Our target was a cytochrome oxidase c subunit VIb-domain-containing protein from Sordariomycetes.

Here is its sequence: MGVLGYFTTSPDDKRKEEVRTGAVAPDRSERKRCWEARDSYFRCLDKHDVIDSVTGEGKTIADRECAAENKVFEQDCATAWVTYFKKFRVAEYQKKKTLERLQKEGANSMSADSAAKR

And here is the starting nanobody, numbered straight along the chain: QVQLVETGGGLVQPGGSLRLSCTASGFTFPNSSNHWVRQAPGKGLEWLSGIRSDDGKTFYADSVKGRFTISRDNAKNTLYLQMNSLQPDDTAVYFCAKMDYKSPDSDDYYWGQGTQVTVSS

Every structure and binding outcome I'll describe was predicted by computer rather than measured.

It was Y101F with Y109V that was evaluated first, and the design was predicted to bind far more loosely than the start. In the binder's CDR3, Tyr101 had rested against the target's Arg38, Phe85 and Phe88, while Tyr109 had lain against Pro26, Arg31 and Trp81, hydrogen-bonding to the last. The variant could not be placed reliably, so I can't divide the blame. We kept the start.

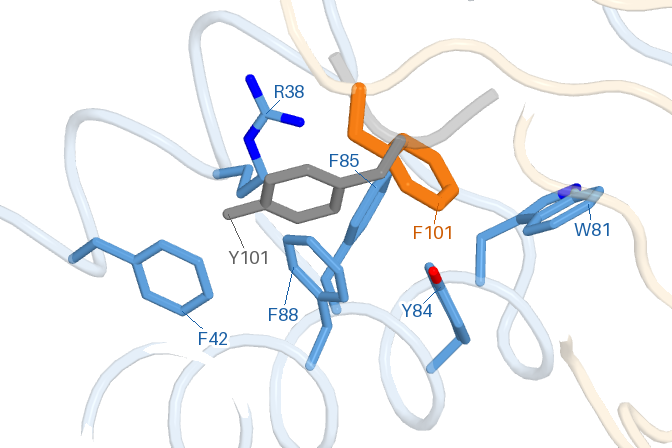
Y101F near target Arg38, Phe85 and Phe88, with the old side chain gray, the new one orange and target residues blue. Each close-up shows one of several predicted models, with close polar atoms joined by dashes; the text follows the consensus of the predictions, so the two can differ.

The model's output for F59M, in CDR2, was greatly improved binding. Phe59 had touched the target's Tyr84, Lys87, Phe88 and Ala91, and methionine kept all but Lys87. My inference is that a flexible chain fitted this helical surface better than a rigid ring. Met59 was carried forward.

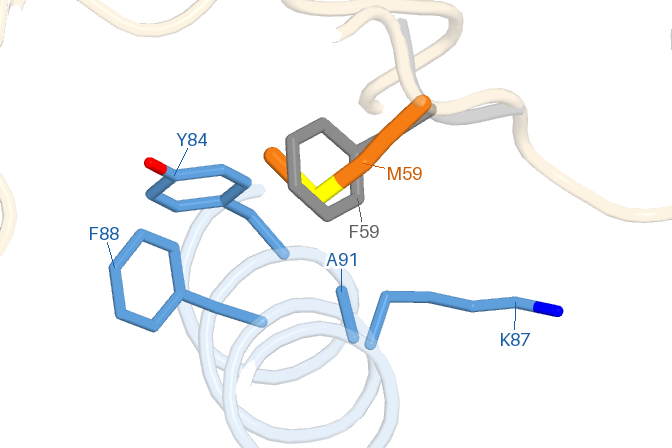
F59M beside target Tyr84, Lys87, Phe88 and Ala91.

If I had to sum up the prediction for D55Q with Y109D, it'd be far worse than the best design so far. In CDR2, Gln55 lost the aspartate's salt bridge to target Lys95. Asp109 gained one to target Arg31 and still hydrogen-bonded to Trp81, but no longer packed against that ring. The binder's Tyr101 also lost its backbone hydrogen bonds. Either substitution could have been responsible.

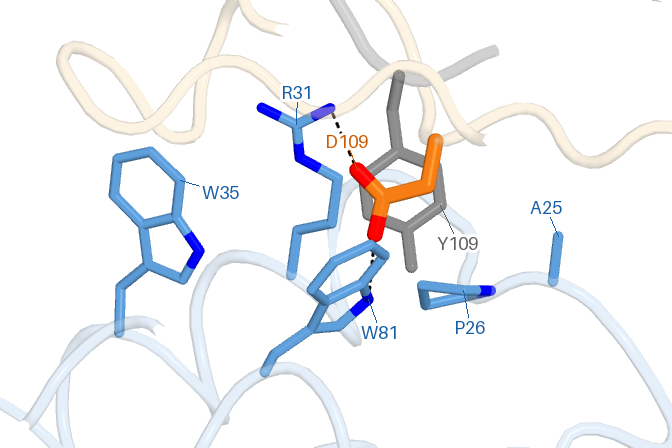
Y109D beside target Pro26, Arg31 and Trp81.

It was Y101F with K102R, both in CDR3, that came next, and the modelled binding was far looser. Phe101 kept the target's Tyr84 and Phe85 but lost the packing against Arg38 and Phe88, along with backbone hydrogen bonds to Trp35 and Arg38. Binder residue 102 only grazed target Trp35 either way. The contacts pointed toward position 101, without isolating it.

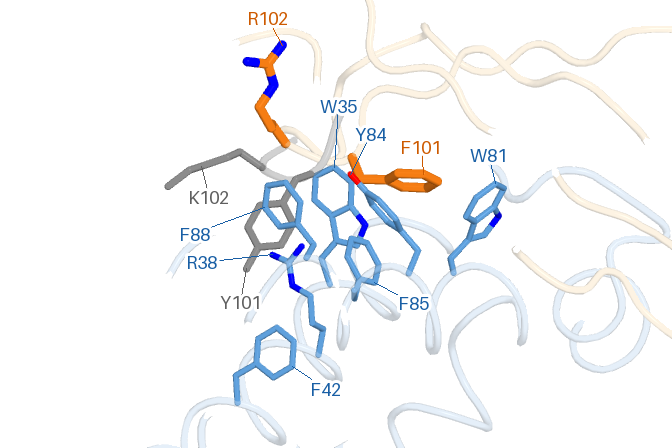
Y101F and K102R near target Trp35, Arg38, Tyr84 and Phe85.

For Y101R with Y109V, the model returned severely impaired binding. One binder tyrosine became a charged chain and the other a short, branched one. No trustworthy arrangement emerged, so I can only suspect that the target's aromatic surface needed at least one of those rings.

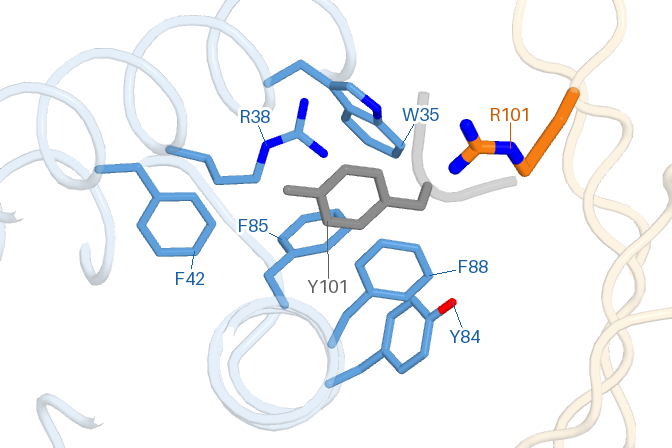
Y101R laid onto the earlier design's pose, near target Arg38, Phe85 and Phe88.

Summing up S106I with Y109A, I'd call the prediction much worse. In CDR3, Ser106 had only brushed target Arg31, whereas Tyr109 had packed against Pro26, Arg31 and Trp81. Alanine could hardly fill that space, which seemed the likelier problem, though the complex was too uncertain to tell.

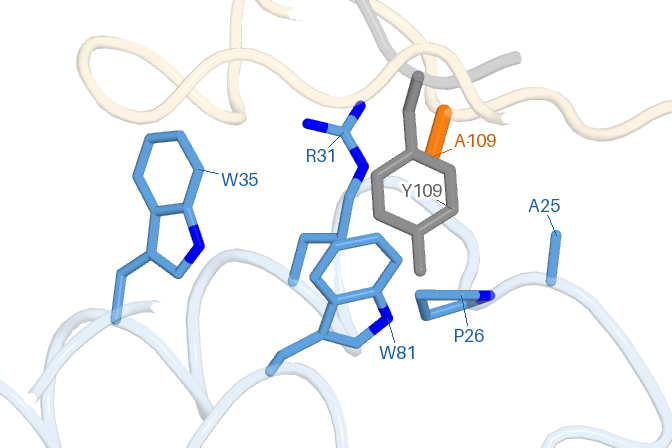
Y109A near target Pro26, Arg31 and Trp81.

It was H35Y with Y109L that followed, giving a far looser predicted binder. His35, in CDR1, had sat against the target's Trp81 and Tyr84, so both substitutions altered partners of that tryptophan. Crowding at one position or losing the ring at the other might have mattered, but there was no dependable structure to check.

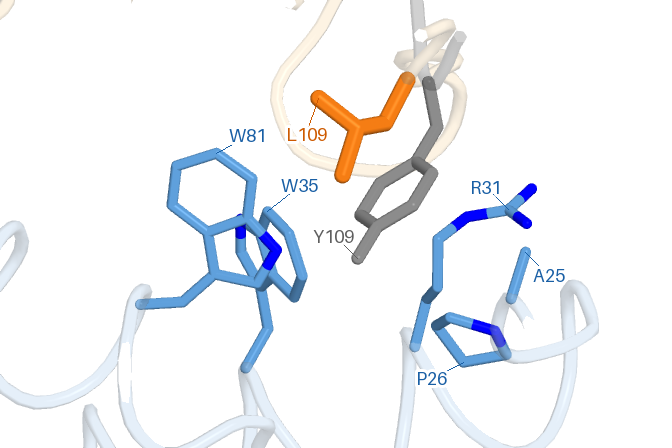
Y109L laid onto the earlier design's pose, near target Pro26, Arg31 and Trp81.

The model's output for N34M with K57I was improved binding over the best design so far. Residue 34, in CDR1, made no lasting contact before or after. In CDR2, Lys57 had made none either, but Ile57 leaned against target Lys95. Perhaps a nonpolar neighbour suited that lysine's carbon chain better than another positive charge. The binder's Ser106 also gained a backbone hydrogen bond to target Arg31. Both substitutions went forward, their contributions unseparated.

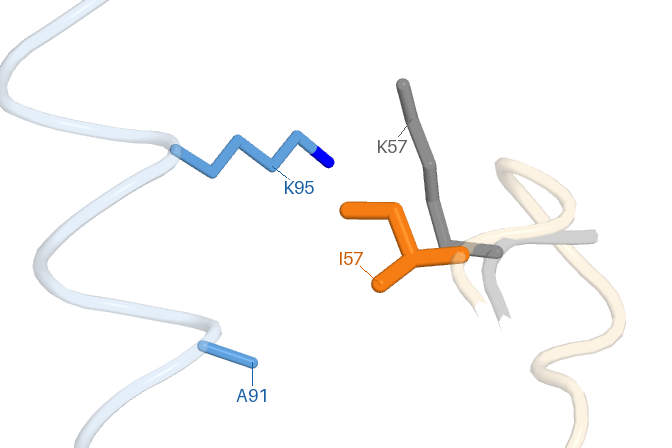
K57I beside target Ala91 and Lys95.

If I had to give R52Q with S103L one word, it'd be worse, by prediction. Arg52, in CDR2, had packed against target Phe88 and formed a salt bridge with Glu92. Glutamine kept the packing and hydrogen-bonded to target Tyr84, but lost the bridge. In CDR3, residue 103 still only skimmed target Trp35, while neighbouring Pro104 lost its packing against target Arg31 and Lys32. Either loss could have counted.

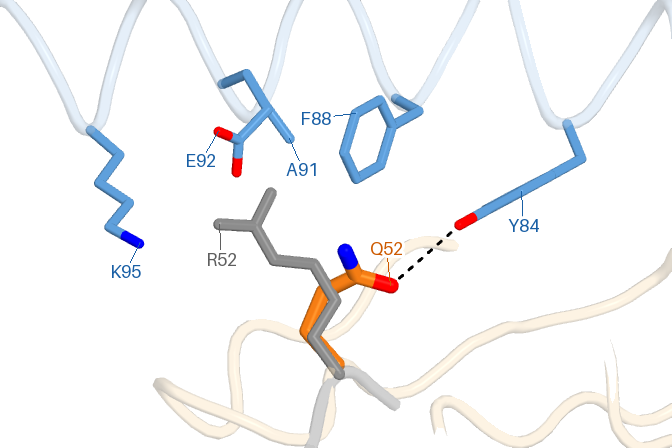
R52Q beside target Tyr84, Phe88 and Glu92.

It was M59F that was evaluated next, and binding was predicted to be far looser. The restored ring regained target Lys87, while the binder's Tyr101 lost contact with target Tyr84. This echoed the earlier preference for methionine, and suggested that phenylalanine disturbed the packing around that shared tyrosine.

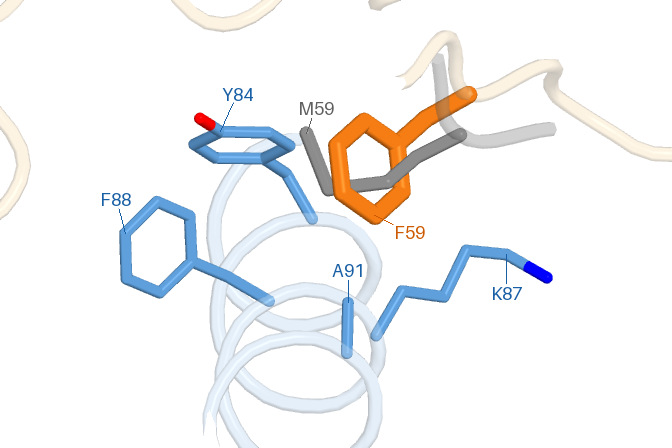
M59F beside target Tyr84, Lys87, Phe88 and Ala91.

For R52I, the model reported greatly impaired binding. It found no convincing placement, but this substitution came alone, so the arginine mattered. Isoleucine is shorter and uncharged, and presumably could not replace a side chain that both lay against target Phe88 and paired with Glu92.

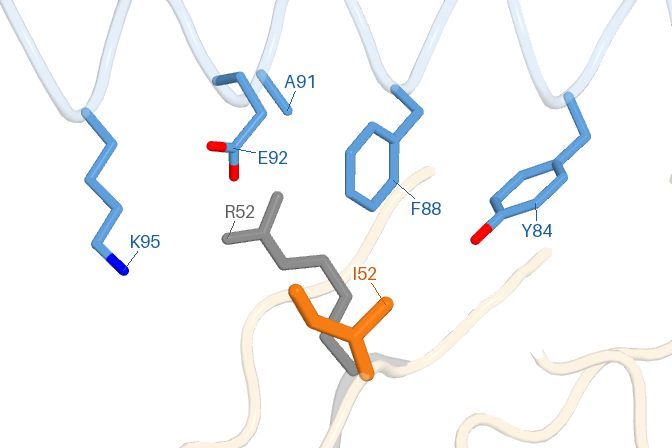
R52I laid onto the earlier design's pose, near target Phe88, Glu92 and Lys95.

My summary of the prediction for M59F with Y101F would be far worse. Phe59 again picked up target Lys87, Phe101 retained only target Tyr84 and Phe85, and the binder's Ile57 came away from target Lys95. Since M59F alone had already cost so much, this design said little about Y101F.

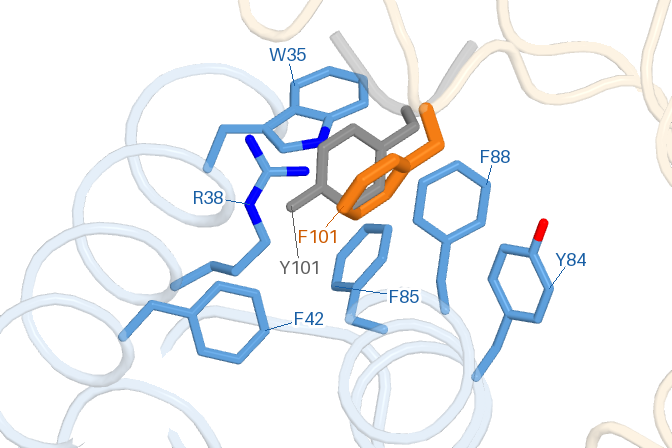
Y101F near target Arg38, Tyr84, Phe85 and Phe88.

It was S33D with Y101F that came up next, and the result was a tighter predicted binder than the best design so far. Residue 33, in CDR1, had no stable contact in either form. Phe101 gave up the backbone hydrogen bonds and its packing against target Arg38 and Phe88, but now nestled among Trp35, Trp81, Tyr84 and Phe85. The binder's Met99 lost both tryptophans and its His35 lost Trp81, while its Asp105 gained a salt bridge to target Arg28.

Why did the same phenylalanine fare differently here? Asp33 may have influenced how the loop settled, but it was never tried alone. Both substitutions were carried forward.

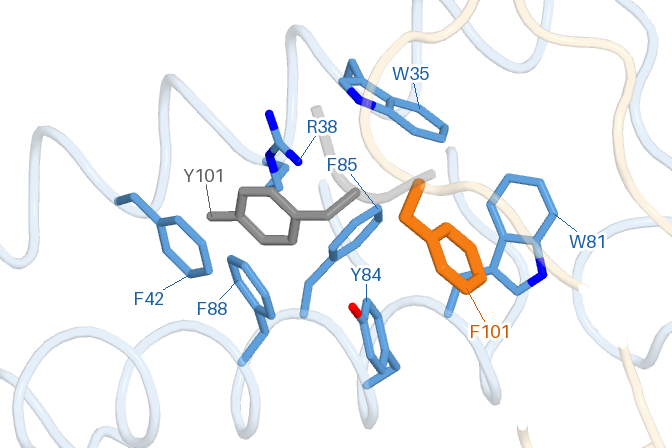
Y101F among target Trp35, Trp81, Tyr84 and Phe85.

The model's output for I57S with F101W was impaired binding. Ser57 lost the contact with target Lys95. Trp101 recovered target Phe88 and the backbone hydrogen bonds, but stopped packing against Trp35 and Trp81. The larger ring may have fitted less well there, although the serine could equally have been at fault.

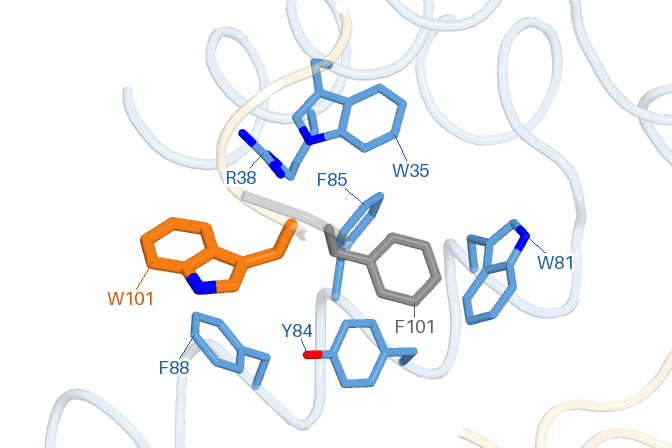
F101W near target Trp35, Arg38, Trp81 and Phe88.

If I had to sum up I57V with Y109W, the computed verdict would be far worse. Val57 lost target Lys95 and scarcely reached Ala91. Tyr109 had by now been touching target Arg31 and Trp81, and tryptophan added Pro26 and Trp35. Broader contact was therefore no guarantee, and the contacts did not readily explain so large a drop.

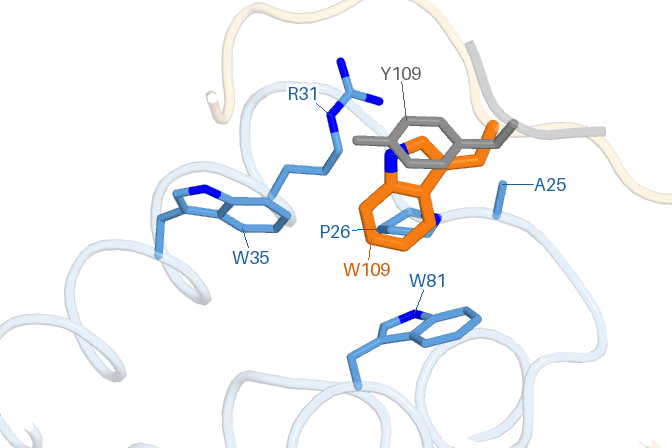
Y109W beside target Pro26, Arg31, Trp35 and Trp81.

It was F101V that was evaluated then, and the modelled binding was looser. Like tryptophan, valine touched target Tyr84, Phe85 and Phe88 and restored the backbone hydrogen bonds to Trp35 and Arg38, but lost the packing against Trp35 and Trp81. I inferred that, in this setting, a ring among those tryptophans was worth more than the bonds.

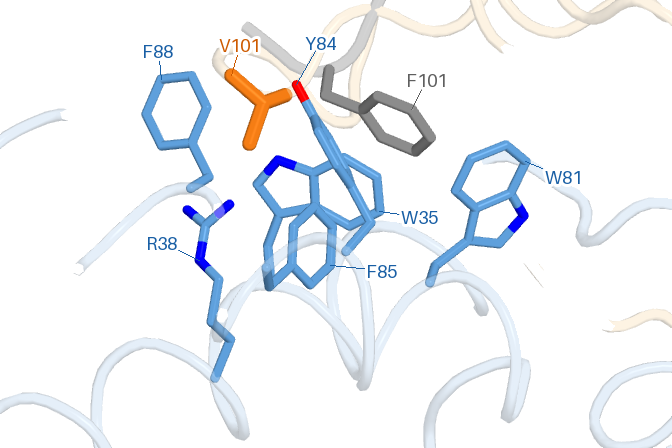
F101V near target Trp35, Trp81, Tyr84 and Phe85.

For Y109L, the model gave severely impaired binding. Leucine still touched target Trp81 but lost Arg31. Here position 109 changed alone, so being hydrophobic was evidently not enough. Tyrosine's broad, flat ring probably suited lying against both an arginine and a tryptophan.

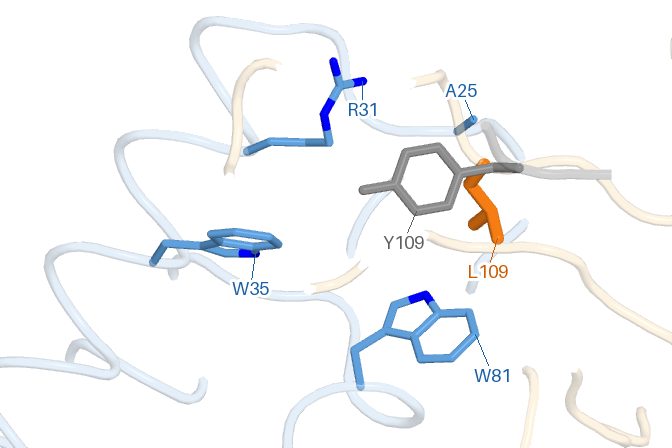
Y109L beside target Arg31 and Trp81.

Summing up R52S, I'd call the prediction far worse. Serine kept neither the packing against target Phe88 nor the salt bridge to Glu92, presumably lacking both reach and charge. Farther away, the binder's Tyr109 lost target Trp81 while its Met99 and Trp111 picked it up, suggesting a wider shift.

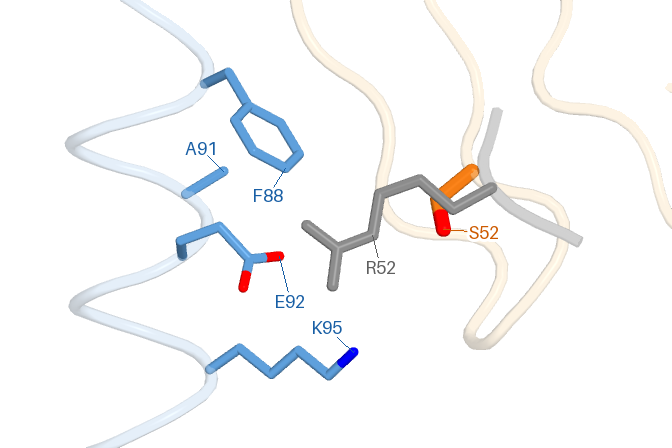
R52S near target Phe88, Glu92 and Lys95.

The best design overall thus carried S33D, N34M, K57I, F59M and Y101F. It was predicted to bind far better than the start, and its interface was modelled with confidence.

Here is its sequence: QVQLVETGGGLVQPGGSLRLSCTASGFTFPNSDMHWVRQAPGKGLEWLSGIRSDDGITMYADSVKGRFTISRDNAKNTLYLQMNSLQPDDTAVYFCAKMDFKSPDSDDYYWGQGTQVTVSS

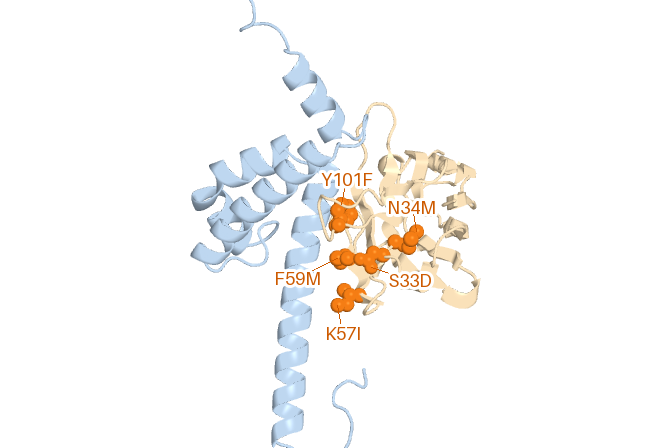
The whole final complex, with the target pale blue, the binder pale orange and side chains that differ from the start as orange spheres.

So what did this target want? The predictions favored a close fit to its aromatic helical surface: flexible methionine at binder position 59 against target Tyr84, Phe88 and Ala91, tyrosine at 109 against target Arg31 and Trp81, and arginine at 52 reaching target Phe88 and Glu92. They favored phenylalanine at 101 among the target's aromatic rings when Asp33 accompanied it, and isoleucine at 57, introduced with Met34, against target Lys95.

Around that core, the binder's Asp55, Asp62, Asp105 and Asp107 paired with the target's lysines and arginines, and its framework Leu45 and Trp47 added packing, though none of these was tested alone. The predictions argued against phenylalanine at 59, valine at 101, an uncharged residue at 52, and every design that replaced Tyr109.